Substitutions in a nanobody against an Hpt domain-containing protein

The target is an Hpt domain-containing protein from Roseovarius: MLGEHHSEKMPESMRRGIETLRVKFVDEMDSRILSIEAAVADIRNYETCTEAASAIAIAAHNLAGLAPSLGFEEIGTVAAETEQLWEKVRENALLRQCSESERQPALAKVEALLDLLEKTLEEEPFALCAS

The starting nanobody, numbered sequentially along its chain: QVQLQESGGGLVQPGGSLRLSCAASGSISGFNMGGWYRQTPGNQRELVATIRNNGHPRYADSLKGRFTISRENAENTVYLQMNSLKPEDTAIYYCKYKGFVGVTTTVSYWGQGTQVTVSS

In silico complex, binder last:
């Protein structure tokens, strides 16, 4: 009786589905990088930008939810941390309580997230159709 | 509409250098990302390098140390300096522009491609 049970192998159709989502996830990476970078630039250039803080938190939330299931565990972890820090920044900006000491760790984390997204783009096959 | 004009390709000997340029014109968004990709016959297009709006560059691992991407935002131009060229670098090199249409919608444009041939 001791031995490996039949593991539930992923059906072939599900495996192809996940690979399709993985390719799409990577294909959209430059859009994510651009959008996050633009929001970071707004944060760096203006006193208050709750919309930019919200945009960062939302993008990080989506990555934290999606990336692990597609095999991008480190993105998921750093995205979850990024989301937490930027939700705090957004909440404090709404209350006029945001400080530079709070923003600096949040900026460092979103820059780390951007570095991971860029690294993934350079490490994964990129299938392109001409525009 | 954005138009991309690539230049700087050509034939060089192994060990040589080339500098590619990609000048963007038209409805250029103020915040944008540049990149260079390449393709050999029968293969998928692959990343060479990207550069963020703030100038931070990223490179494919196999090209680390030989290629440098840079940008001049006042000219809307992205450059790829390629040194120590090898025959396996022979490919069509494509510039990519990624920018905004409006507030949240991104758009990508590709150049026509410029041929780089490294042959003894």
């Amino acid at each position: 009786m001791l031995g490996e049970h039949h593991s539930e192998k992923m059906p072939e159709s599900m495996r192809r589905g996940i690979e399709t989502l993985r390719v799409k996830f990577v294909d959209e990476m430059d859009s994510r990088i651009l959008s996050i970078e633009a929001a970071v630039a707004d944060i760096r250039n203006y006193e208050t930008c709750t919309e930019a803080a919200s945009a960062i938190a939302i993008a990080a939330h989506n990555l934290a939810g999606l990336a692990p299931s597609l095999g991008f565990e480190e993105i998921g972890t750093v995205a979850a941390e990024t989301e937490q820090l930027w939700e705090k920044v957004r909440e404090n900006a709404l209350l006029r309580q945001c400080s530079e000491s709070e923003r600096q760790p949040a900026l460092a984390k979103v820059e780390a997230l951007l570095d991971l997204l860029e690294k993934t783009l350079e490490e994964e096959p990129f299938a392109l159709c001409a525009s | 509409q954005v138009q991309l004009q690539e230049s700087g390709g050509g034939l060089v000997q192994p060990g040589g250098s080339l500098r590619l340029s990609c000048a963007a014109s038209g409805s250029i968004s103020g915040f944008n990302m540049g990149g260079w990709y390449r393709q050999t016959p029968g293969n998928q297009r692959e990343l060479v390098a990207t550069i963020r709006n703030n100038g931070h560059p990223r490179y494919a691992d196999s090209l680390k140390g030989r290629f440098t991407i840079s940008r001049e935002n006042a000219e809307n131009t992205v450059y790829l300096q390629m040194n120590s060229l090898k025959p396996e670098d022979t490919a069509i090199y494509y510039c990519k522009y990624k920018g905004f249409v409006g507030v949240t919608t991104t758009v990508s444009y590709w150049g026509q491609g410029t041929q780089v041939t490294v042959s003894s």

Every structure and every change in binding here is a prediction, not a measurement.

1. What is the predicted effect of the binder substitutions Asn54→Lys and Arg58→Tyr on binding? Strongly negative, so the starting design remains the template. In its CDR2 loop, Asn54 makes a backbone hydrogen bond with target Glu37, while Arg58 lies against target Glu118 and Lys119 and forms a salt bridge with Glu122. The mutant cannot be placed reliably on the target. Tyrosine cannot keep that salt bridge, but either substitution could be responsible.

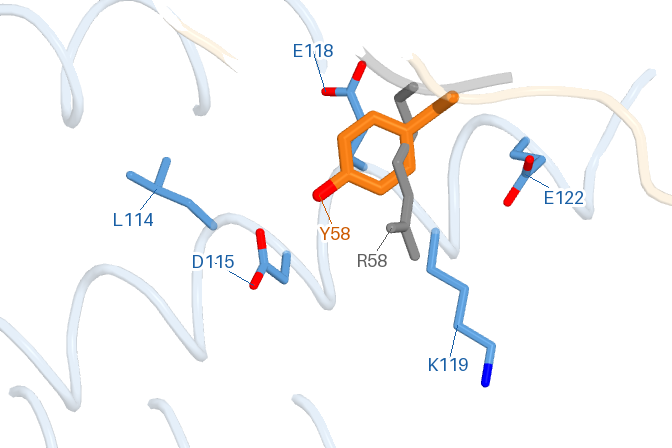
Arg58→Tyr, with the old side chain gray, the new one orange and target residues, including Glu118, Lys119 and Glu122, blue. These views use one predicted model apiece and draw its polar contacts as dashes; the text follows the consensus of the predictions, so the two can differ.

2. Is the His56→Arg mutant predicted to bind more tightly or more loosely than the template? More loosely, and it is set aside. His56 in CDR2 only grazes target Asp115 and Glu118. Arginine might seem a natural partner for these acids, but no dependable binding arrangement emerges, and the contacts do not say why.

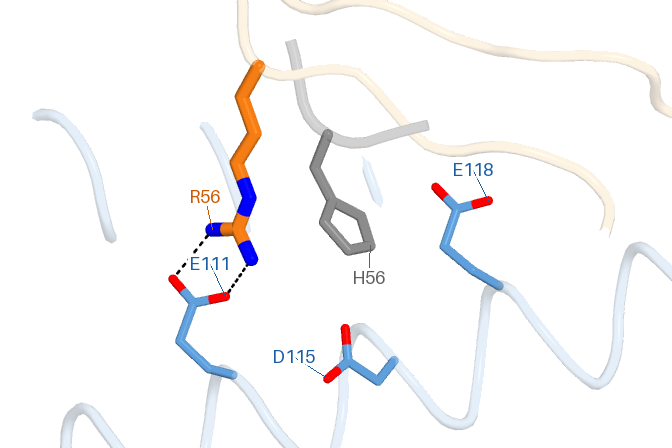
His56→Arg beside target Glu111, Asp115 and Glu118.

3. How would you summarise the predicted consequence of Asn53→Phe? Enhanced binding, and this mutant becomes the template. Both the old and the new CDR2 residue make a backbone hydrogen bond with target Glu37. The ring adds no clear contact, so the gain has no evident explanation.

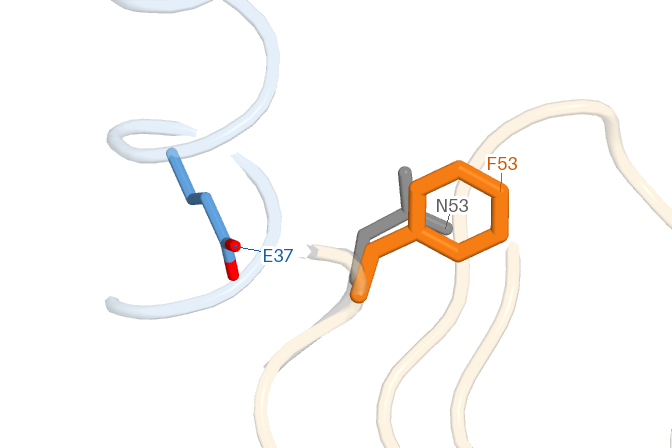
Asn53→Phe beside target Glu37.

4. What is the computed effect of Phe31→Ile on binding? Positive, so Ile31 joins Phe53 in the template. Phe31 in CDR1 rests against target Glu37, Ala38 and Ala41, whereas isoleucine meets only Ala38. Elsewhere, binder Tyr37 gains a hydrogen bond to target Glu124, and binder Thr106 reaches target Leu34. The smaller side chain may let the rest of the nanobody settle more closely.

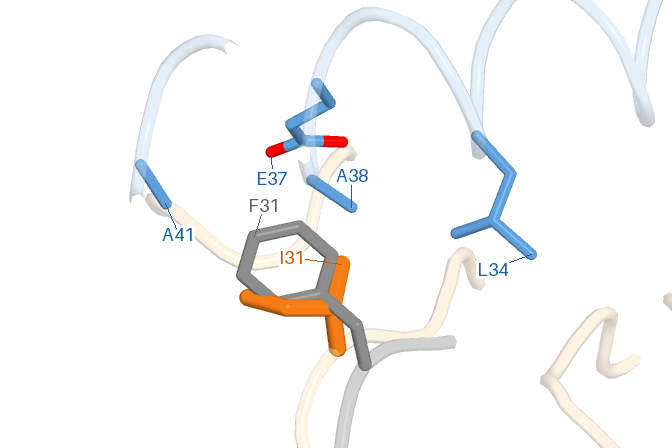
Phe31→Ile with target Leu34, Glu37, Ala38 and Ala41.

5. Would you expect Gly99→Leu to tighten or loosen binding? It is predicted to loosen it greatly, and is dropped. Gly99 in CDR3 just brushes target Leu34, and the mutant finds no convincing fit. There may be no room for a side chain, or the loop may need glycine's backbone freedom.

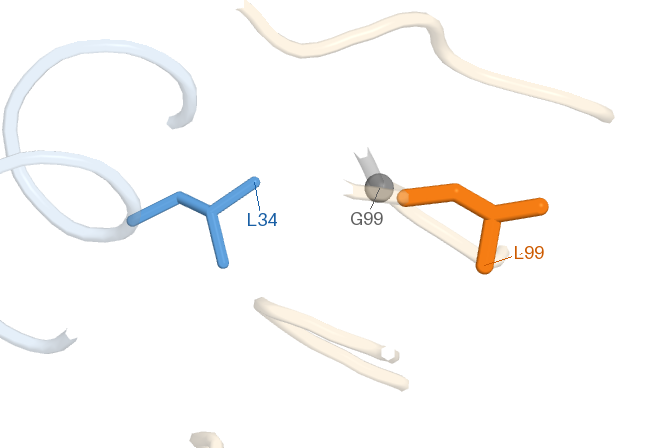
Gly99→Leu, overlaid on the template's pose, near target Leu34.

6. In brief, what does Arg52→Ser do to modelled binding? It reduces it sharply, leaving the template unchanged. Arg52 in CDR2 lies against target Glu37 and Glu118 and forms salt bridges with Glu111 and Glu118. With serine the complex becomes uncertain, probably because a short, neutral side chain cannot link these acids.

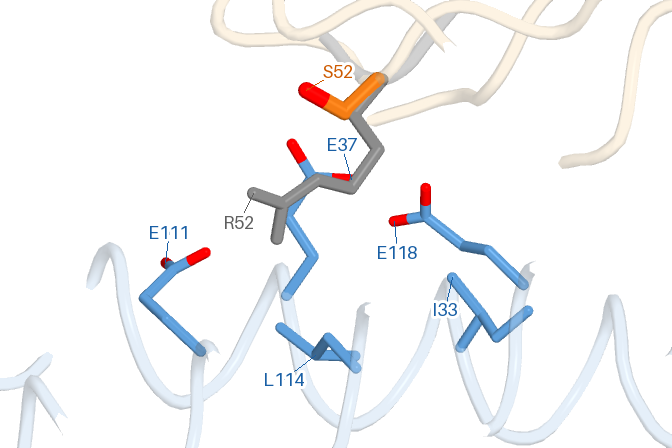
Arg52→Ser, overlaid on the template's pose, among target Glu37, Glu111 and Glu118.

7. What is the predicted effect on binding of Met33→Thr together with Arg52→Tyr? Strongly negative, and neither is kept. Met33 in CDR1 makes a hydrophobic contact with target Ile33, which the shorter threonine may miss. Tyrosine offers bulk at binder position 52 but no charge for the salt bridges. The mutant has no reliable placement, and the two effects cannot be separated.

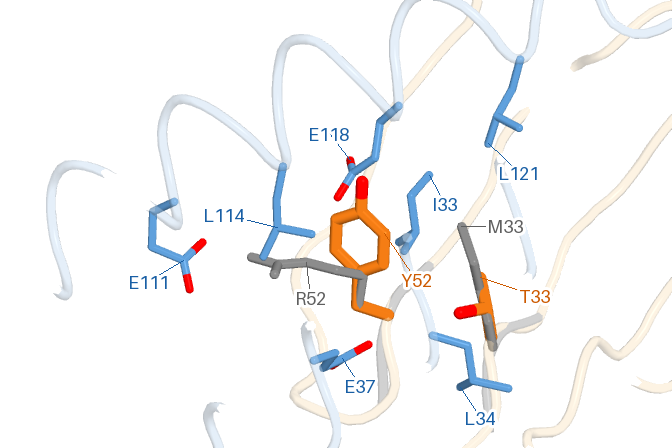
Arg52→Tyr and Met33→Thr, overlaid on the template's pose, with target Ile33, Glu37, Glu111 and Glu118.

8. Does the mutant with Lys98→Tyr and Thr106→Asn bind more tightly or more loosely in the prediction? More loosely, so the template stands. In CDR3, Lys98 forms a salt bridge with target Asp30 and a hydrogen bond with Ser31, while tyrosine merely leans on Asp30. Binder Asn106 keeps threonine's hydrogen bond to target Ser31 but loses touch with Leu34. These losses apparently outweigh new contacts from binder Ile31 to target Glu37 and from binder Asp61 to target Glu122.

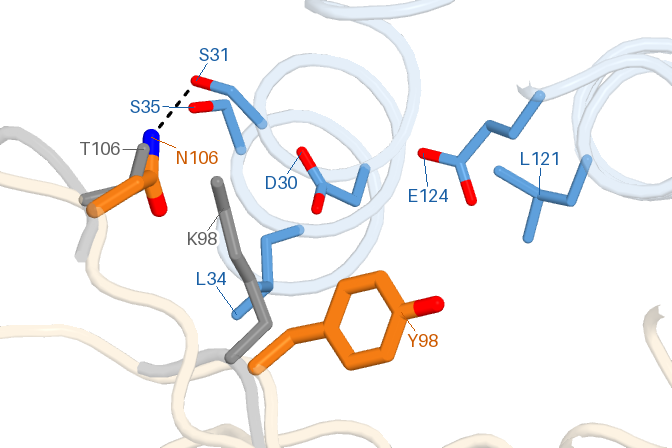
Lys98→Tyr and Thr106→Asn with target Asp30, Ser31 and Leu34.

9. How would you sum up the computed consequence of Val103→Tyr? Greatly reduced binding, and the mutant is discarded. Val103 in CDR3 has no lasting contact with the target. Tyrosine hydrogen-bonds with target Ser35 and Asp42 and lies on an alanine-rich patch that includes Ala39, Ala52 and Ala55. However, the nanobody shifts: binder Met33, Tyr37 and Leu47 lose target Ile33, Glu124 and Leu121, respectively. The local gain seems to come at the expense of the wider interface.

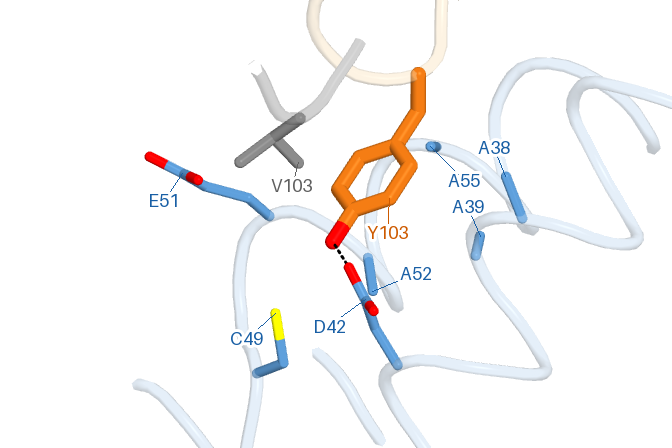
Val103→Tyr, with the old binder overlaid on the new pose, near target Ala39, Asp42, Ala52 and Ala55.

10. What effect is Phe100→Val predicted to have on binding? A strongly negative one, so Phe100 stays. Valine touches the same target residues as the CDR3 ring, Leu34 and Ala38, but the nanobody moves, and binder Met33, Tyr37 and Leu47 lose the same partners as in the previous mutant. The ring's bulk may help hold the nanobody in position.

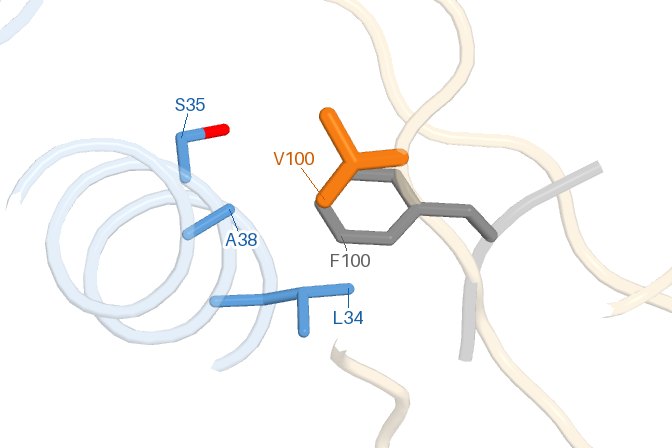
Phe100→Val with target Leu34, Ser35 and Ala38.

11. Could you tell me whether Phe53→Ile makes modelled binding tighter or looser? Much looser, and the template keeps Phe53. Its backbone hydrogen bond with target Glu37 gives way to a glancing contact, and binder Asn54 loses its own bond to that residue. New interactions, including a salt bridge from binder Arg52 to target Glu37, do not compensate. Isoleucine branches close to the backbone and may distort the loop in a way that asparagine and phenylalanine do not.

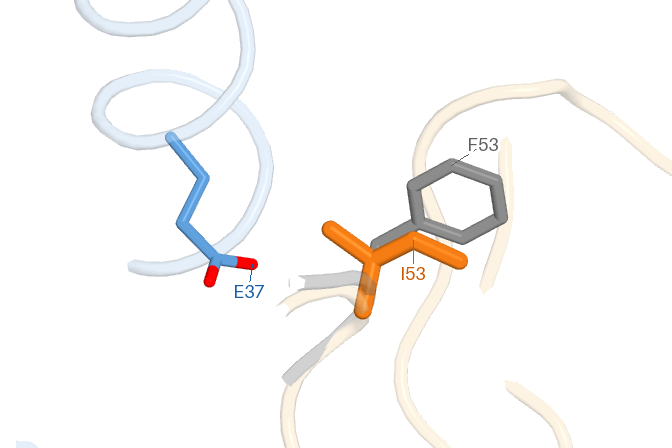
Phe53→Ile beside target Glu37.

12. In short, what is the predicted consequence of His56→Tyr? Greatly reduced binding, so histidine is retained. It makes only faint contact with target Glu118, yet the mutant has no well-defined position on the target. Since arginine also fares worse, larger side chains may fit poorly here.

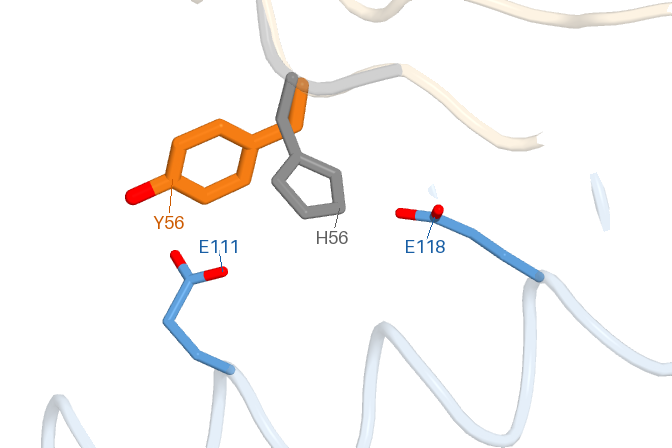
His56→Tyr, overlaid on the template's pose, near target Glu111 and Glu118.

13. What is the computed effect of Asn32→Met on binding? Strongly negative, and the template is unchanged. Asn32 in CDR1 scarcely reaches target Leu34, and methionine yields no trustworthy complex. So slight a contact does not explain the loss, though asparagine may help shape the loop.

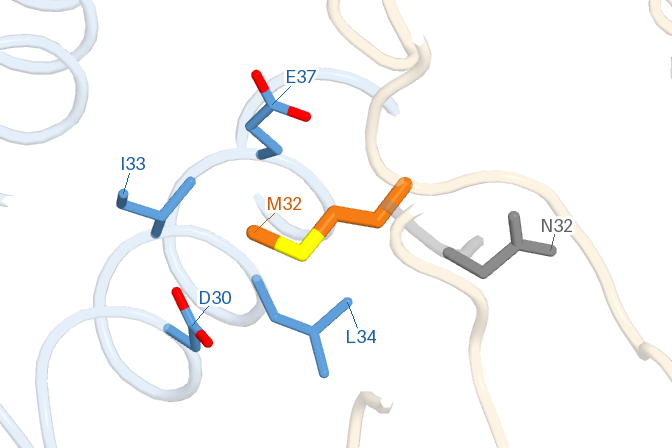
Asn32→Met with target Asp30, Ile33, Leu34 and Glu37.

14. Is the Arg52→Thr mutant expected to bind more tightly or more loosely? Far more loosely, so Arg52 stays. As with serine, no dependable fit emerges, probably because threonine has neither the reach nor the charge to pair with target Glu111 and Glu118.

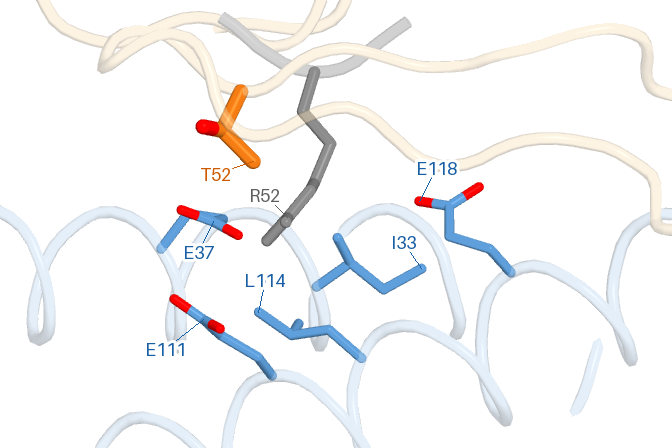
Arg52→Thr among target Glu37, Glu111 and Glu118.

15. How would you summarise the modelled consequence of Phe100→Gly? Greatly reduced binding, and it is not carried forward. Glycine removes the side chain that covers target Leu34 and Ala38, and the nanobody's placement becomes uncertain. Together with the valine result, this suggests that the patch needs a large hydrophobic partner.

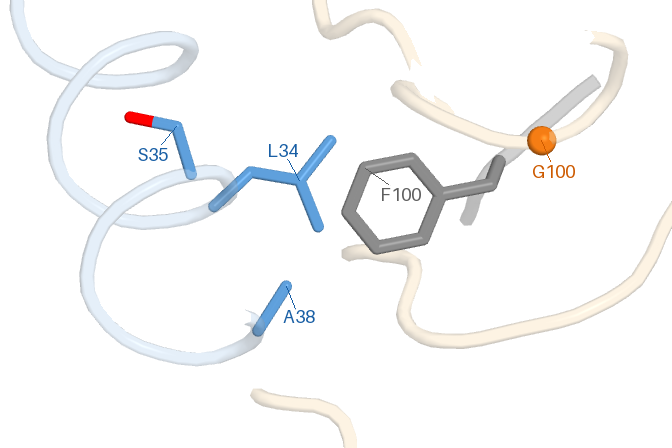
Phe100→Gly with target Leu34, Ser35 and Ala38.

16. What is the predicted effect on binding of Arg52→Lys with Arg58→Ala? Strongly negative, and both are dropped. In the template, Arg58 forms a salt bridge with target Asp115 and lies along Glu118 and Lys119, contacts that alanine is unlikely to keep. Lysine preserves the charge at binder position 52 but may not span two glutamates as arginine's broad tip does. The mutant cannot be placed reliably, and neither substitution can be singled out.

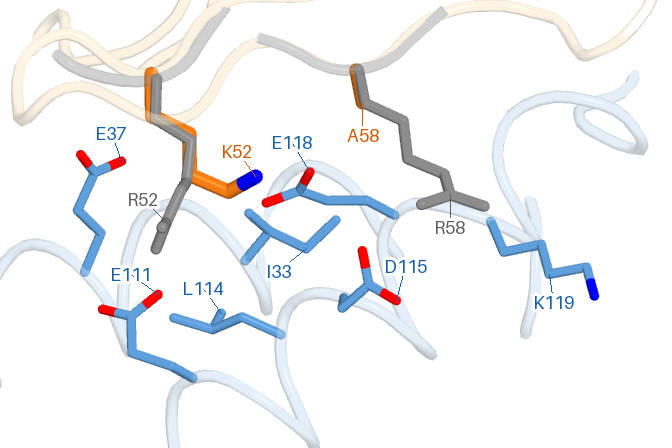
Arg52→Lys and Arg58→Ala, overlaid on the template's pose, with target Glu111, Asp115, Glu118 and Lys119.

17. Is the mutant with Arg58→Thr and Lys98→Ile predicted to bind more tightly or more loosely? More tightly, and it becomes the template. The salt bridges to target Asp115 and Asp30 disappear, as do the hydrogen bonds from binder Lys98 and Thr106 to target Ser31. Instead, Thr58 sits against target Glu118 and Glu122, and Ile98 against target Asp30 and Leu34. In the binder's framework, Tyr37 trades target Glu124 for Ala127, with which binder Arg45 gains a backbone-to-backbone hydrogen bond. Hydrophobic contact and backbone pairing may repay the lost polar bonds, but neither substitution is tested alone.

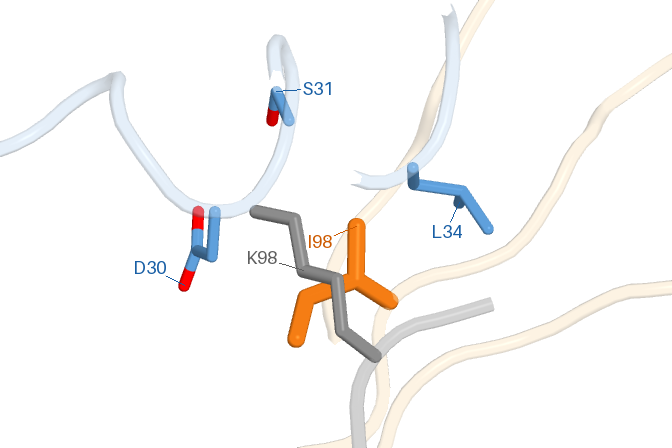
Lys98→Ile with target Asp30, Ser31 and Leu34.

The best design overall carries Phe31→Ile, Asn53→Phe, Arg58→Thr and Lys98→Ile. Its interface is modelled with confidence, and it is predicted to bind far better than the starting nanobody.

Its sequence is: QVQLQESGGGLVQPGGSLRLSCAASGSISGINMGGWYRQTPGNQRELVATIRFNGHPTYADSLKGRFTISRENAENTVYLQMNSLKPEDTAIYYCKYIGFVGVTTTVSYWGQGTQVTVSS

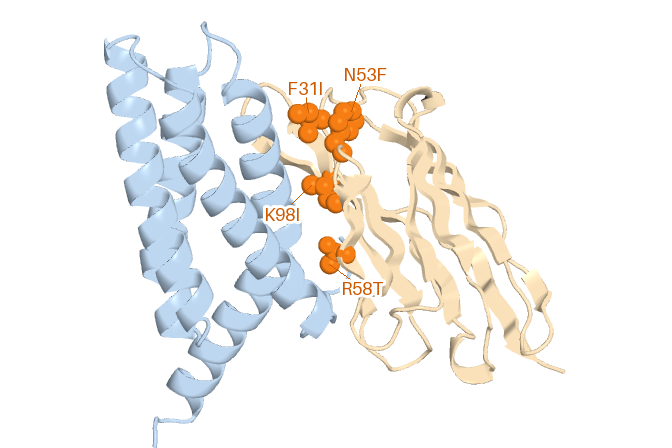
The whole final complex, with the target pale blue, the binder pale orange and the side chains that differ from the start as orange spheres.

What does this target want from a binder? The predictions favor arginine at binder position 52, bridging target Glu111 and Glu118, and a large hydrophobic side chain like Phe100 over target Leu34 and Ala38. Binder Ile31, Met33 and Ile98 extend the nonpolar contact along the same helix, while binder Lys96 and Lys64 pair with target Asp30 and Glu122, respectively. In CDR2, the predictions favor Phe53, which keeps the backbone bond with target Glu37, and His56, which ends up hydrogen-bonded to target Glu118. Binder Thr58 is supported only in combination with Ile98. The framework contributes too, with Arg45 and Leu47 pairing their backbones with target Ala127 and Pro125.

The predictions argue against replacing binder Arg52, shrinking Phe100, putting isoleucine at position 53, or enlarging Asn32, His56 or Gly99, however lightly these seem to touch the target. Adding positive charge near the target's acids is no guarantee of improvement, and new contacts that displace the nanobody, as tyrosine at binder position 103 appears to do, can cost more than they bring.